# Substitutions in a minibinder against a putative Clostridium baratii lipoprotein

The target is a putative lipoprotein from Clostridium baratii.

Target sequence: MRKFLMVLSLALLFSFTGCSSDNAPIERNFITTNDLISTKDLNNLISDYLKEYVGSIAGDNAKVFESHKIIGTEVDDDTILAYITSAVDSYKAKNNKAYSSTGGEFTGIVYIQKDNEQYKVIKSDFPAESNACKALFPRKLLKELESISYDWLRKDVDNQAEEYFSKNNIIIVEN

Starting binder sequence: PKFTEEDYEKAEKIIEKAIPNLTEETVREIFRAMFEQADDPRLKLKLRLLRSKFIRKIRRIKRRQ

Folding the sequences together gives this model.
């Protein structure tokens, strides 16, 4: 199983990085992500995906919050590759108290294609370890990735949860 | 055989009790071993989320000390 996953990850890298990332000759047609989908729509699509990704484990009675940064994007034929880093947390509320449920940090690639005139996430690749995540990124994106504060992403998620629950006088309780 | 849902539940209880004596590095190594034994993608995601829970708990304990 591990050899299959490693081979699949390597094959995806070749499939999505077939052209030079830097100093490539101006001989190819460049289609940018903004030509296909707005930044706002792309962020919303990623946000919805991350909430469902964690929500599938957290359950229907969990409220999921996320914060992410798009480090960069690539377009490979009909597929948009969004390189992201993120924080995702969920909470369950009972008796006017909210309890942290499940969550995590996800760094890697979100793959997006057009399906029936709408862009949809078709898959993601979020390795469990930092070195494997960095290996997915083109070298030109690593400086930007390393500049992102996970503390900021975590605080952003915490603030979203606090704002959401405070509207109904629900207090977040630390487990 | 491979790592199962029952193994997940047992591991969660054992690790939670040990957390005051664990480092982030040790937690990551423990979970790496469990990732290698799990075949089910859903179980792998559950393990990853559990790892994140314990790392945050370790960080909270260190801030209080």
């Amino acid at each position: 199983m591990r050899k299959f996953l490693m081979v699949l990850s390597l094959a995806l890298l070749f499939s999505f990085t077939g052209c030079s990332s830097d100093n490539a000759p101006i001989e190819r047609n460049f289609i940018t992500t903004n030509d296909l989908i707005s930044t706002k729509d792309l962020n919303n699509l990623i946000s919805d995906y991350l909430k469902e990704y964690v929500g599938s484990i957290a359950g229907d009675n969990a409220k999921v919050f996320e914060s992410h940064k798009i480090i960069g994007t690539e377009v490979d034929d009909d597929t948009i590759l969004a390189y992201i880093t993120s924080a995702v947390d969920s909470y369950k509320a009972k008796n006017n108290k909210a309890y942290s449920s499940t969550g995590g940090e996800f760094t890697g690639i979100v793959y997006i294609q057009k399906d029936n005139e709408q862009y949809k996430v078709i898959k993601s690749d979020f390795p469990a370890e930092s070195n494997a995540c960095k290996a997915l990124f083109p070298r030109k994106l690593l400086k930007e990735l390393e500049s992102i504060s996970y503390d900021w992403l975590r605080k952003d998620v915490d603030n979203q949860a606090e704002e959401y629950f405070s509207k109904n006088n629900i207090i977040i309780v630390e487990n | 055989p491979k790592f199962t849902e029952e193994d997940y539940e047992k591991a969660e209880k054992i690790i939670e009790k040990a957390i005051p004596n664990l480092t982030e590095e040790t937690v990551r190594e423990i979970f790496r071993a469990m990732f290698e034994q799990a075949d089910d993608p859903r179980l792998k995601l559950k393990l990853r989320l559990l790892r994140s829970k314990f790392i945050r708990k370790i960080r909270r304990i260190k801030r209080r000390q």

All structures and binding effects described here come from computation and are not laboratory measurements.

## R42V and L45T

Each mutant is compared with the reference, the best design so far, initially the starting binder. In the binder's third helix, R42 hydrogen-bonds to the backbone of target S56 and rests against I57, while L45 contacts target Y53, I57 and F106. Together, R42V and L45T are predicted to weaken binding greatly. No reliable pose emerges, possibly because both shorter side chains leave this largely hydrophobic patch uncovered.

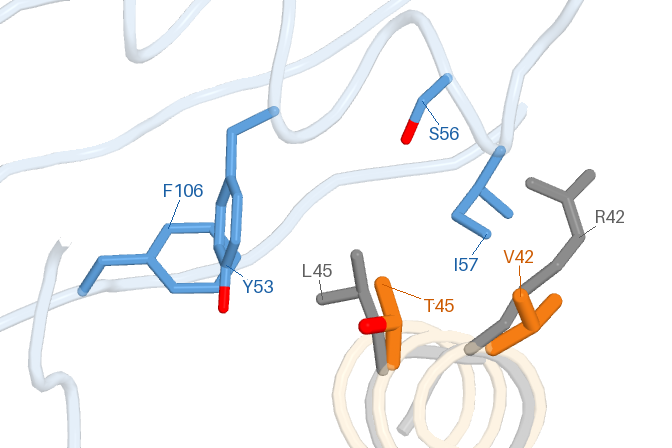
R42V and L45T near target Y53, S56, I57 and F106, with old side chains gray, new ones orange and target residues blue. Here and below, any dashes link polar atoms that lie close in one sampled model; only those that persist from model to model count as bonds in the text.

## L49I

Binder L49, also in the third helix, lies against target V54, I57, T102, G103 and F106. The predicted effect of L49I is strongly negative, and the binder's placement becomes uncertain. Isoleucine is just as hydrophobic but branches nearer the backbone, which suggests that shape matters here.

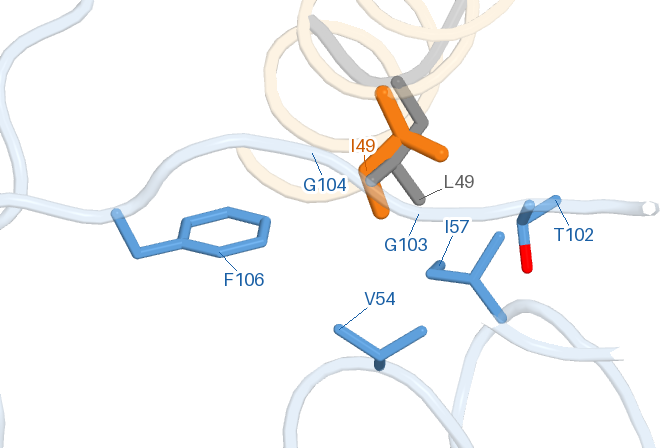
L49I with target V54, I57, T102, G103 and F106.

## R42K

This substitution keeps the positive charge of the binder residue that meets target S56 and I57. Predicted affinity is lower. K42 still touches I57 but loses the S56 backbone hydrogen bond, the likely cost, even though binder R60 gains one to the backbone of target N175.

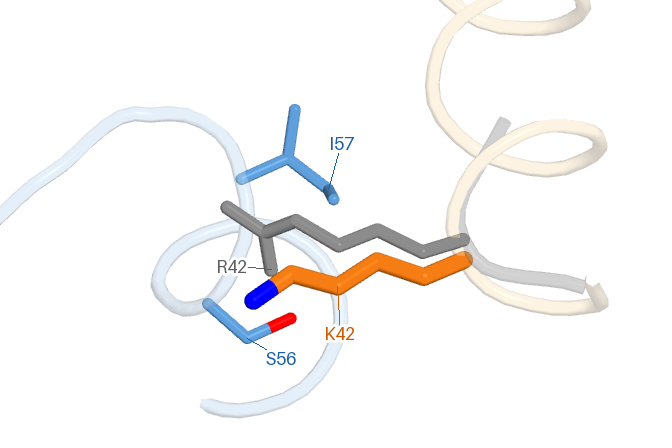
R42K beside target S56 and I57.

## F35H and R42E

F35, in the binder's second helix, rests on target A128, and R42 bonds to the target's S56 backbone. The pair is expected to hurt binding severely. The complex cannot be modelled with confidence. Histidine is more polar than phenylalanine, and glutamate cannot donate arginine's hydrogen bond, so either could contribute.

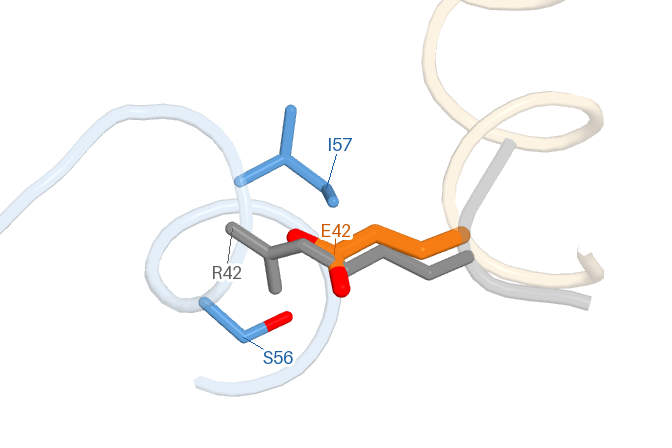
R42E beside target S56 and I57.

## R51Y and R56N

In the binder's third helix, R51 touches target A128 and hydrogen-bonds to its backbone, while R56 forms a salt bridge with target D89, close to the like-charged R154. This mutant is predicted to weaken binding. Its pose is unreliable, and removing two positive charges near acidic target residues is one possible cause.

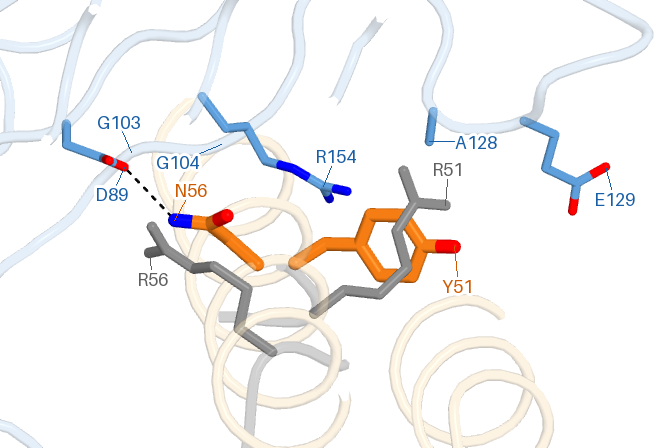
R51Y and R56N with target D89, A128, E129 and R154.

## R42W and L45P

These substitutions replace the binder residues covering target Y53, S56, I57 and F106. Predicted affinity is much lower, with no dependable pose. Proline probably disrupts the helix, and tryptophan may fit poorly in arginine's place.

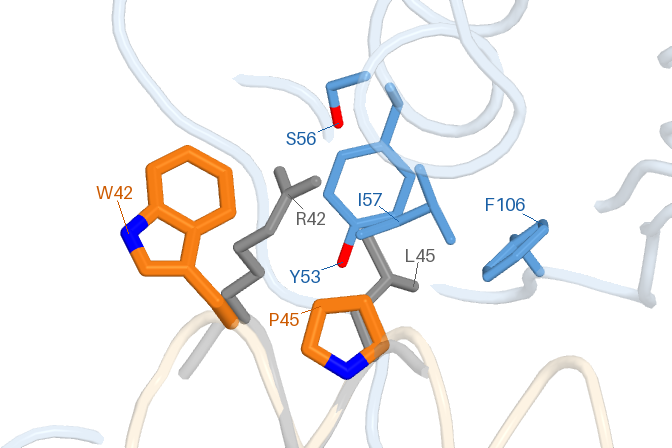
R42W and L45P near target Y53, S56, I57 and F106.

## F35D and R42Y

Binder F35 contacts target A128, and binder R42 contacts target S56 and I57. The predicted effect of replacing both is negative. The bound arrangement is uncertain, but aspartate is a poor substitute for a nonpolar ring, and tyrosine may not reproduce arginine's backbone bond.

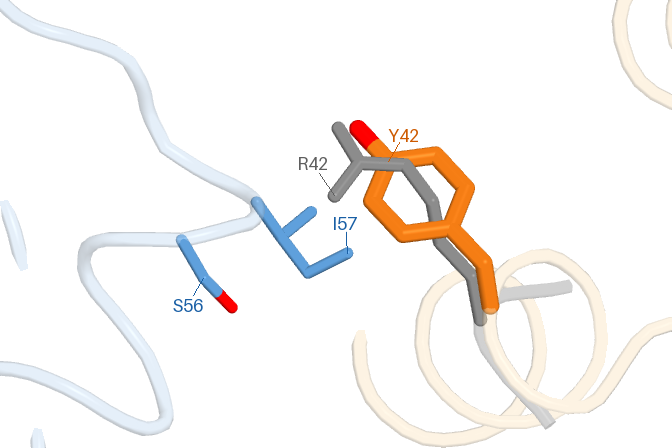
R42Y beside target S56 and I57.

## R48K and R56Y

R48, in the binder's third helix, hydrogen-bonds to the backbones of target E105, F126 and P127 and lies against F106 and F126. Binder R56 pairs with target D89. The substitutions are predicted to weaken binding sharply, leaving no trustworthy pose. Lysine probably cannot reproduce arginine's spread of hydrogen bonds, and tyrosine cannot form the salt bridge.

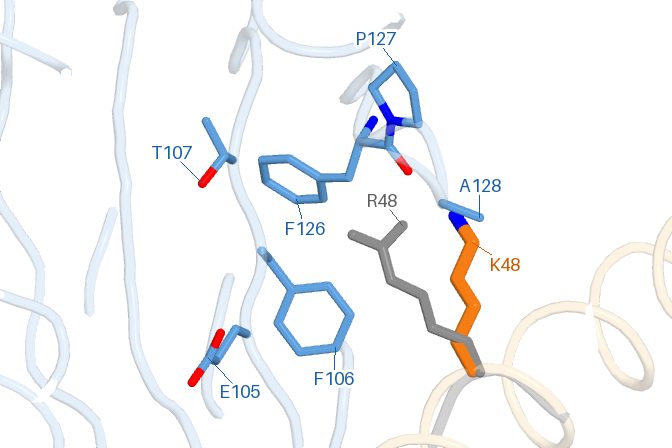
R48K with target E105, F106, F126 and P127.

## K46F and L49Y

Binder K46 leans on target I57, and binder L49 occupies the adjoining site that includes target G103 and F106. These aromatic replacements are expected to hurt considerably. No reliable pose is found. Tyrosine may be too large for a site sensitive even to isoleucine, though the share due to K46F is unknown.

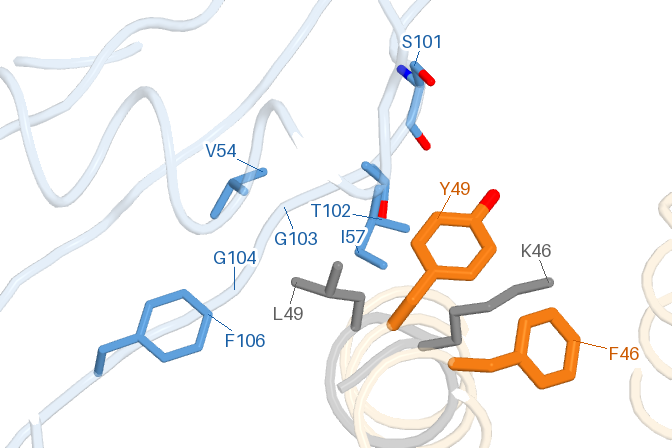
K46F and L49Y near target V54, I57, G103 and F106.

## R42K and R48K

Both binder arginines donate hydrogen bonds to the target backbone, R42 at S56 and R48 at E105, F126 and P127. With lysine at both, predicted affinity is far lower and the pose is uncertain. The drop exceeds that for R42K alone, suggesting that R48K adds its own penalty despite keeping the charge.

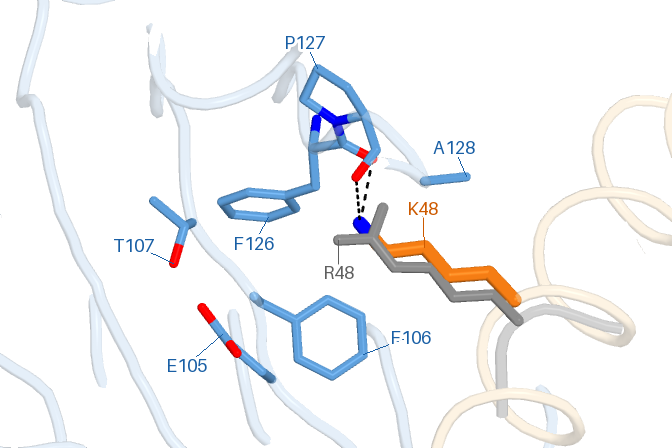
R48K with target E105, F106, F126 and P127.

## D39F and R60V

D39, in a binder loop, has no lasting target contact, whereas R60, late in the third helix, forms a salt bridge with target E174. Predicted affinity is essentially unchanged, and the reference is retained. F39 makes no stable contact and V60 still touches E174, so that salt bridge appears dispensable.

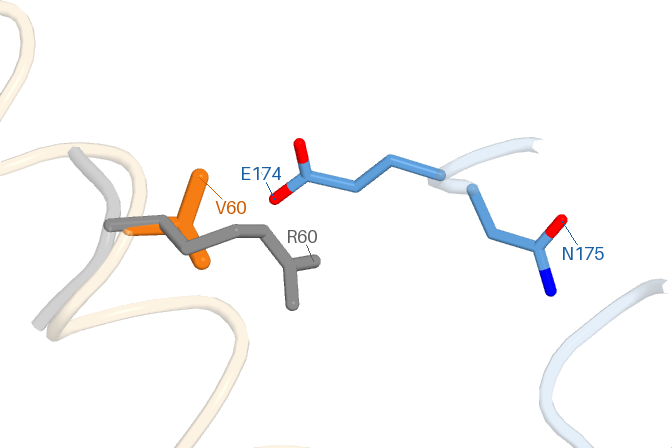
R60V near target E174 and N175.

## R42T and R56Q

Binder R42 bonds to the backbone of target S56, and binder R56 pairs with target D89. This combination is expected to hurt binding. No pose is well supported, but threonine probably lacks the reach for the first interaction and glutamine lacks the charge for the second.

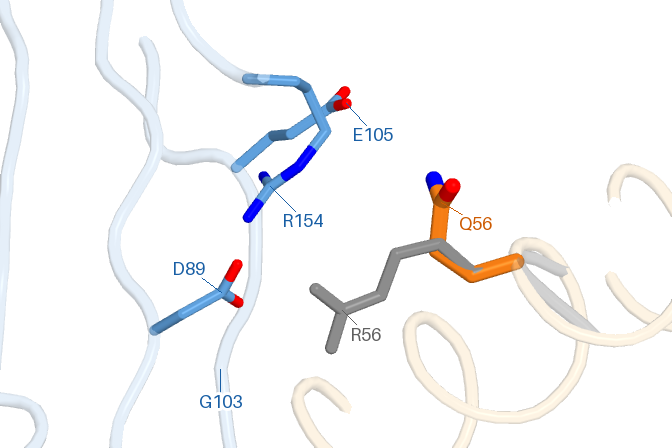
R56Q near target D89, G103, E105 and R154.

## F35W and R48M

Binder F35 touches target A128, while binder R48 bonds to the target backbone around F106 and F126. The pair is predicted to strengthen binding, and this mutant becomes the reference. W35 keeps the A128 contact, and M48 settles against F106 and A128 without arginine's hydrogen bonds. Unlike lysine, methionine may suit this site by offering nonpolar packing with no charge to bury, although neither substitution is tested alone.

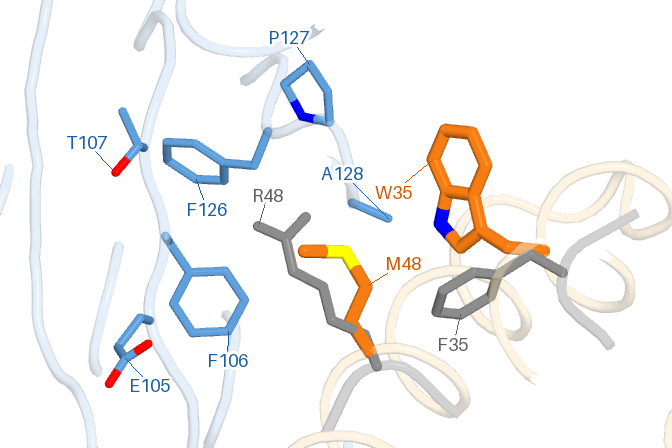
F35W and R48M with target F106, F126, P127 and A128.

## R32K and W35F

In the new reference, second-helix residue R32 lies against target E129, and W35 against target A128. The predicted effect of R32K with the return to phenylalanine is positive, and both are carried forward. K32 only grazes E129 and F35 still contacts A128, so the contacts do not explain the gain. Tryptophan is evidently not required alongside M48.

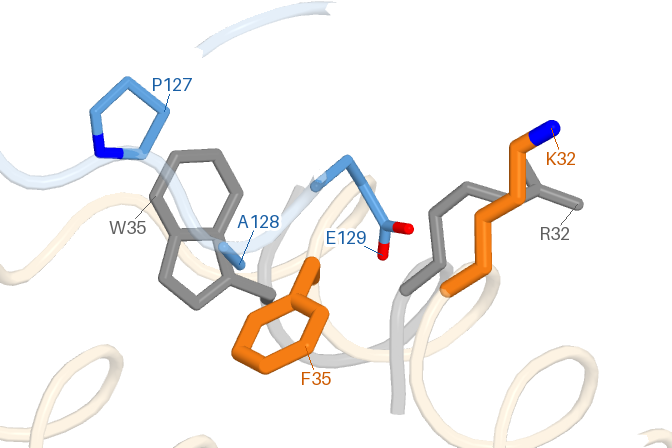
R32K and W35F near target P127, A128 and E129.

## L49Y and R56V

Binder L49 now contacts target I57, T102, G103 and F106, and binder R56 still pairs with target D89. Predicted affinity is much lower for this mutant, which has no reliable pose. Crowding by tyrosine and removal of the salt bridge are both plausible causes.

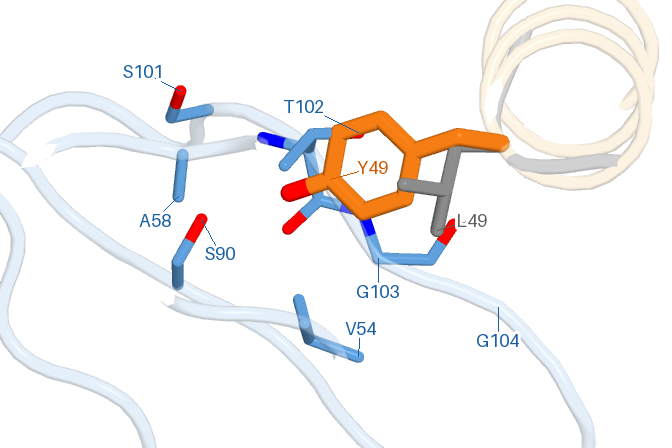
L49Y with target V54, T102, G103 and G104.

## R56Y and R60S

Binder R56 pairs with target D89, while binder R60 touches target E174 and hydrogen-bonds to the N175 backbone. Replacing both is predicted to weaken binding substantially, and the placement is uncertain. Since an earlier mutant tolerates valine at position 60, R56Y is the likelier cause, though it is not isolated.

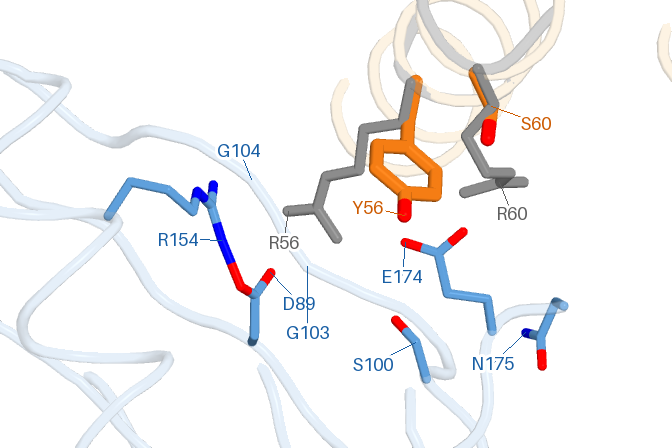
R56Y and R60S near target D89, R154, E174 and N175.

## L45H

Binder L45 sits against target Y53, I57 and F106. The predicted effect of histidine here is strongly negative, and no convincing pose remains. A polar ring probably matches this hydrophobic patch poorly, consistent with the losses in mutants carrying threonine or proline here.

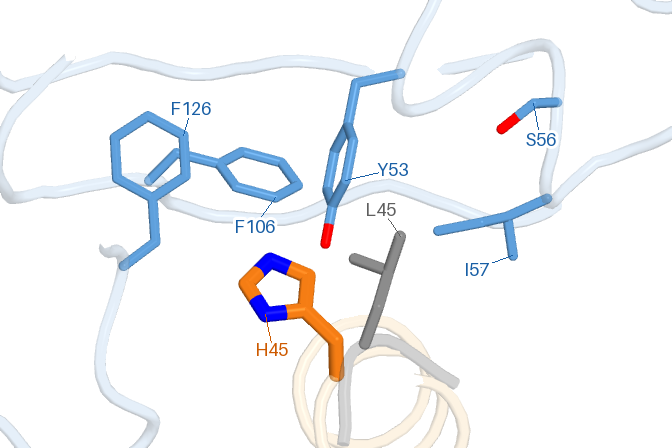
L45H with target Y53, I57 and F106.

## K44Y

K44, in the binder's third helix, makes no persistent contact with the target. K44Y is expected to help binding and joins the reference. The pose shifts, Y44 lies against target A128 and hydrogen-bonds to its backbone, and binder R51 gains packing on A128. Tyrosine's ring and hydroxyl probably suit a loop offering both a small nonpolar side chain and accessible backbone.

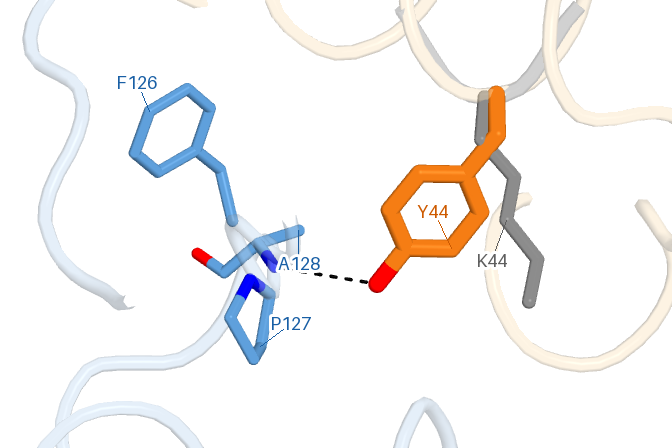
K44Y near target F126, P127 and A128.

## E5L and E9K

Neither of these glutamates in the binder's first helix keeps contact with the target. Predicted affinity stays about the same, so the substitutions are not kept. L5 and K9 also make no stable contact, which likely explains the result, although binder L49 loses its contact with target F106.

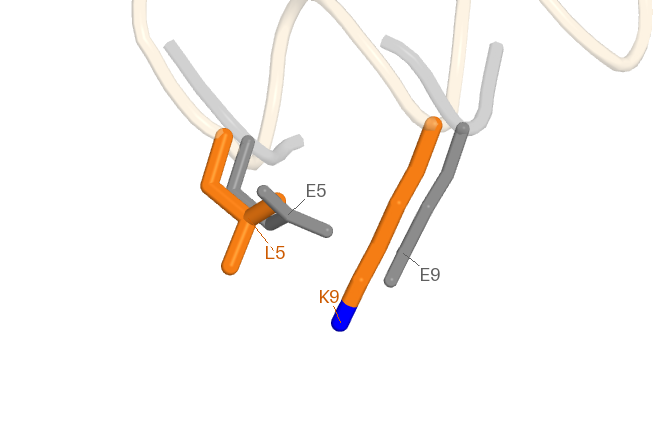
E5L and E9K, with no target residue close enough to be drawn.

## Final design and target preferences

The best design carries R32K, K44Y and R48M. Its predicted affinity is far higher than that of the starting binder, and its interface is modelled with confidence.

Final binder sequence: PKFTEEDYEKAEKIIEKAIPNLTEETVREIFKAMFEQADDPRLYLKLMLLRSKFIRKIRRIKRRQ

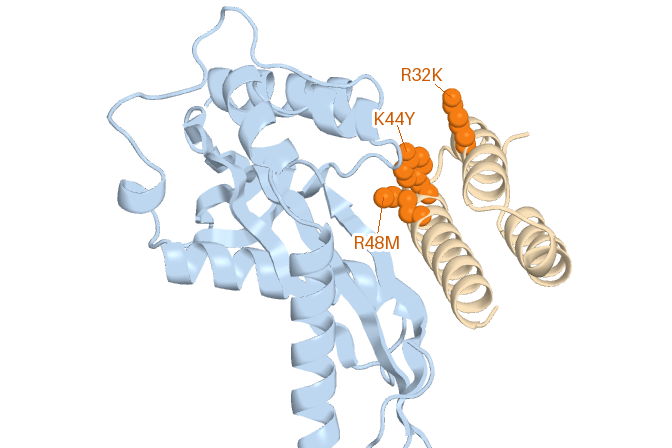
The final complex, with the target pale blue, the binder pale orange and side chains that differ from the start as orange spheres.

The predictions favor an interface carried mainly by the binder's third helix. Leucines at 45 and 49 cover the target surface formed by Y53, I57, T102, G103 and F106, with binder K46 alongside on I57 and the uncharged M48 on target F106 and A128. The target's A128 loop suits aromatic residues at binder positions 35 and 44, with Y44 also bonding to its backbone.

Arginine is favored at binder position 42 for the target's S56 backbone. On less direct evidence from paired substitutions, it is also favored at 51, for the A128 backbone and a salt bridge with target E129, and at 56, for target D89.

The predictions argue against polar residues or proline at binder position 45, isoleucine or tyrosine at 49, and lysine at 42 or 48. The substitutions tried together at 5 and 9, and at 39 and 60, make little predicted difference.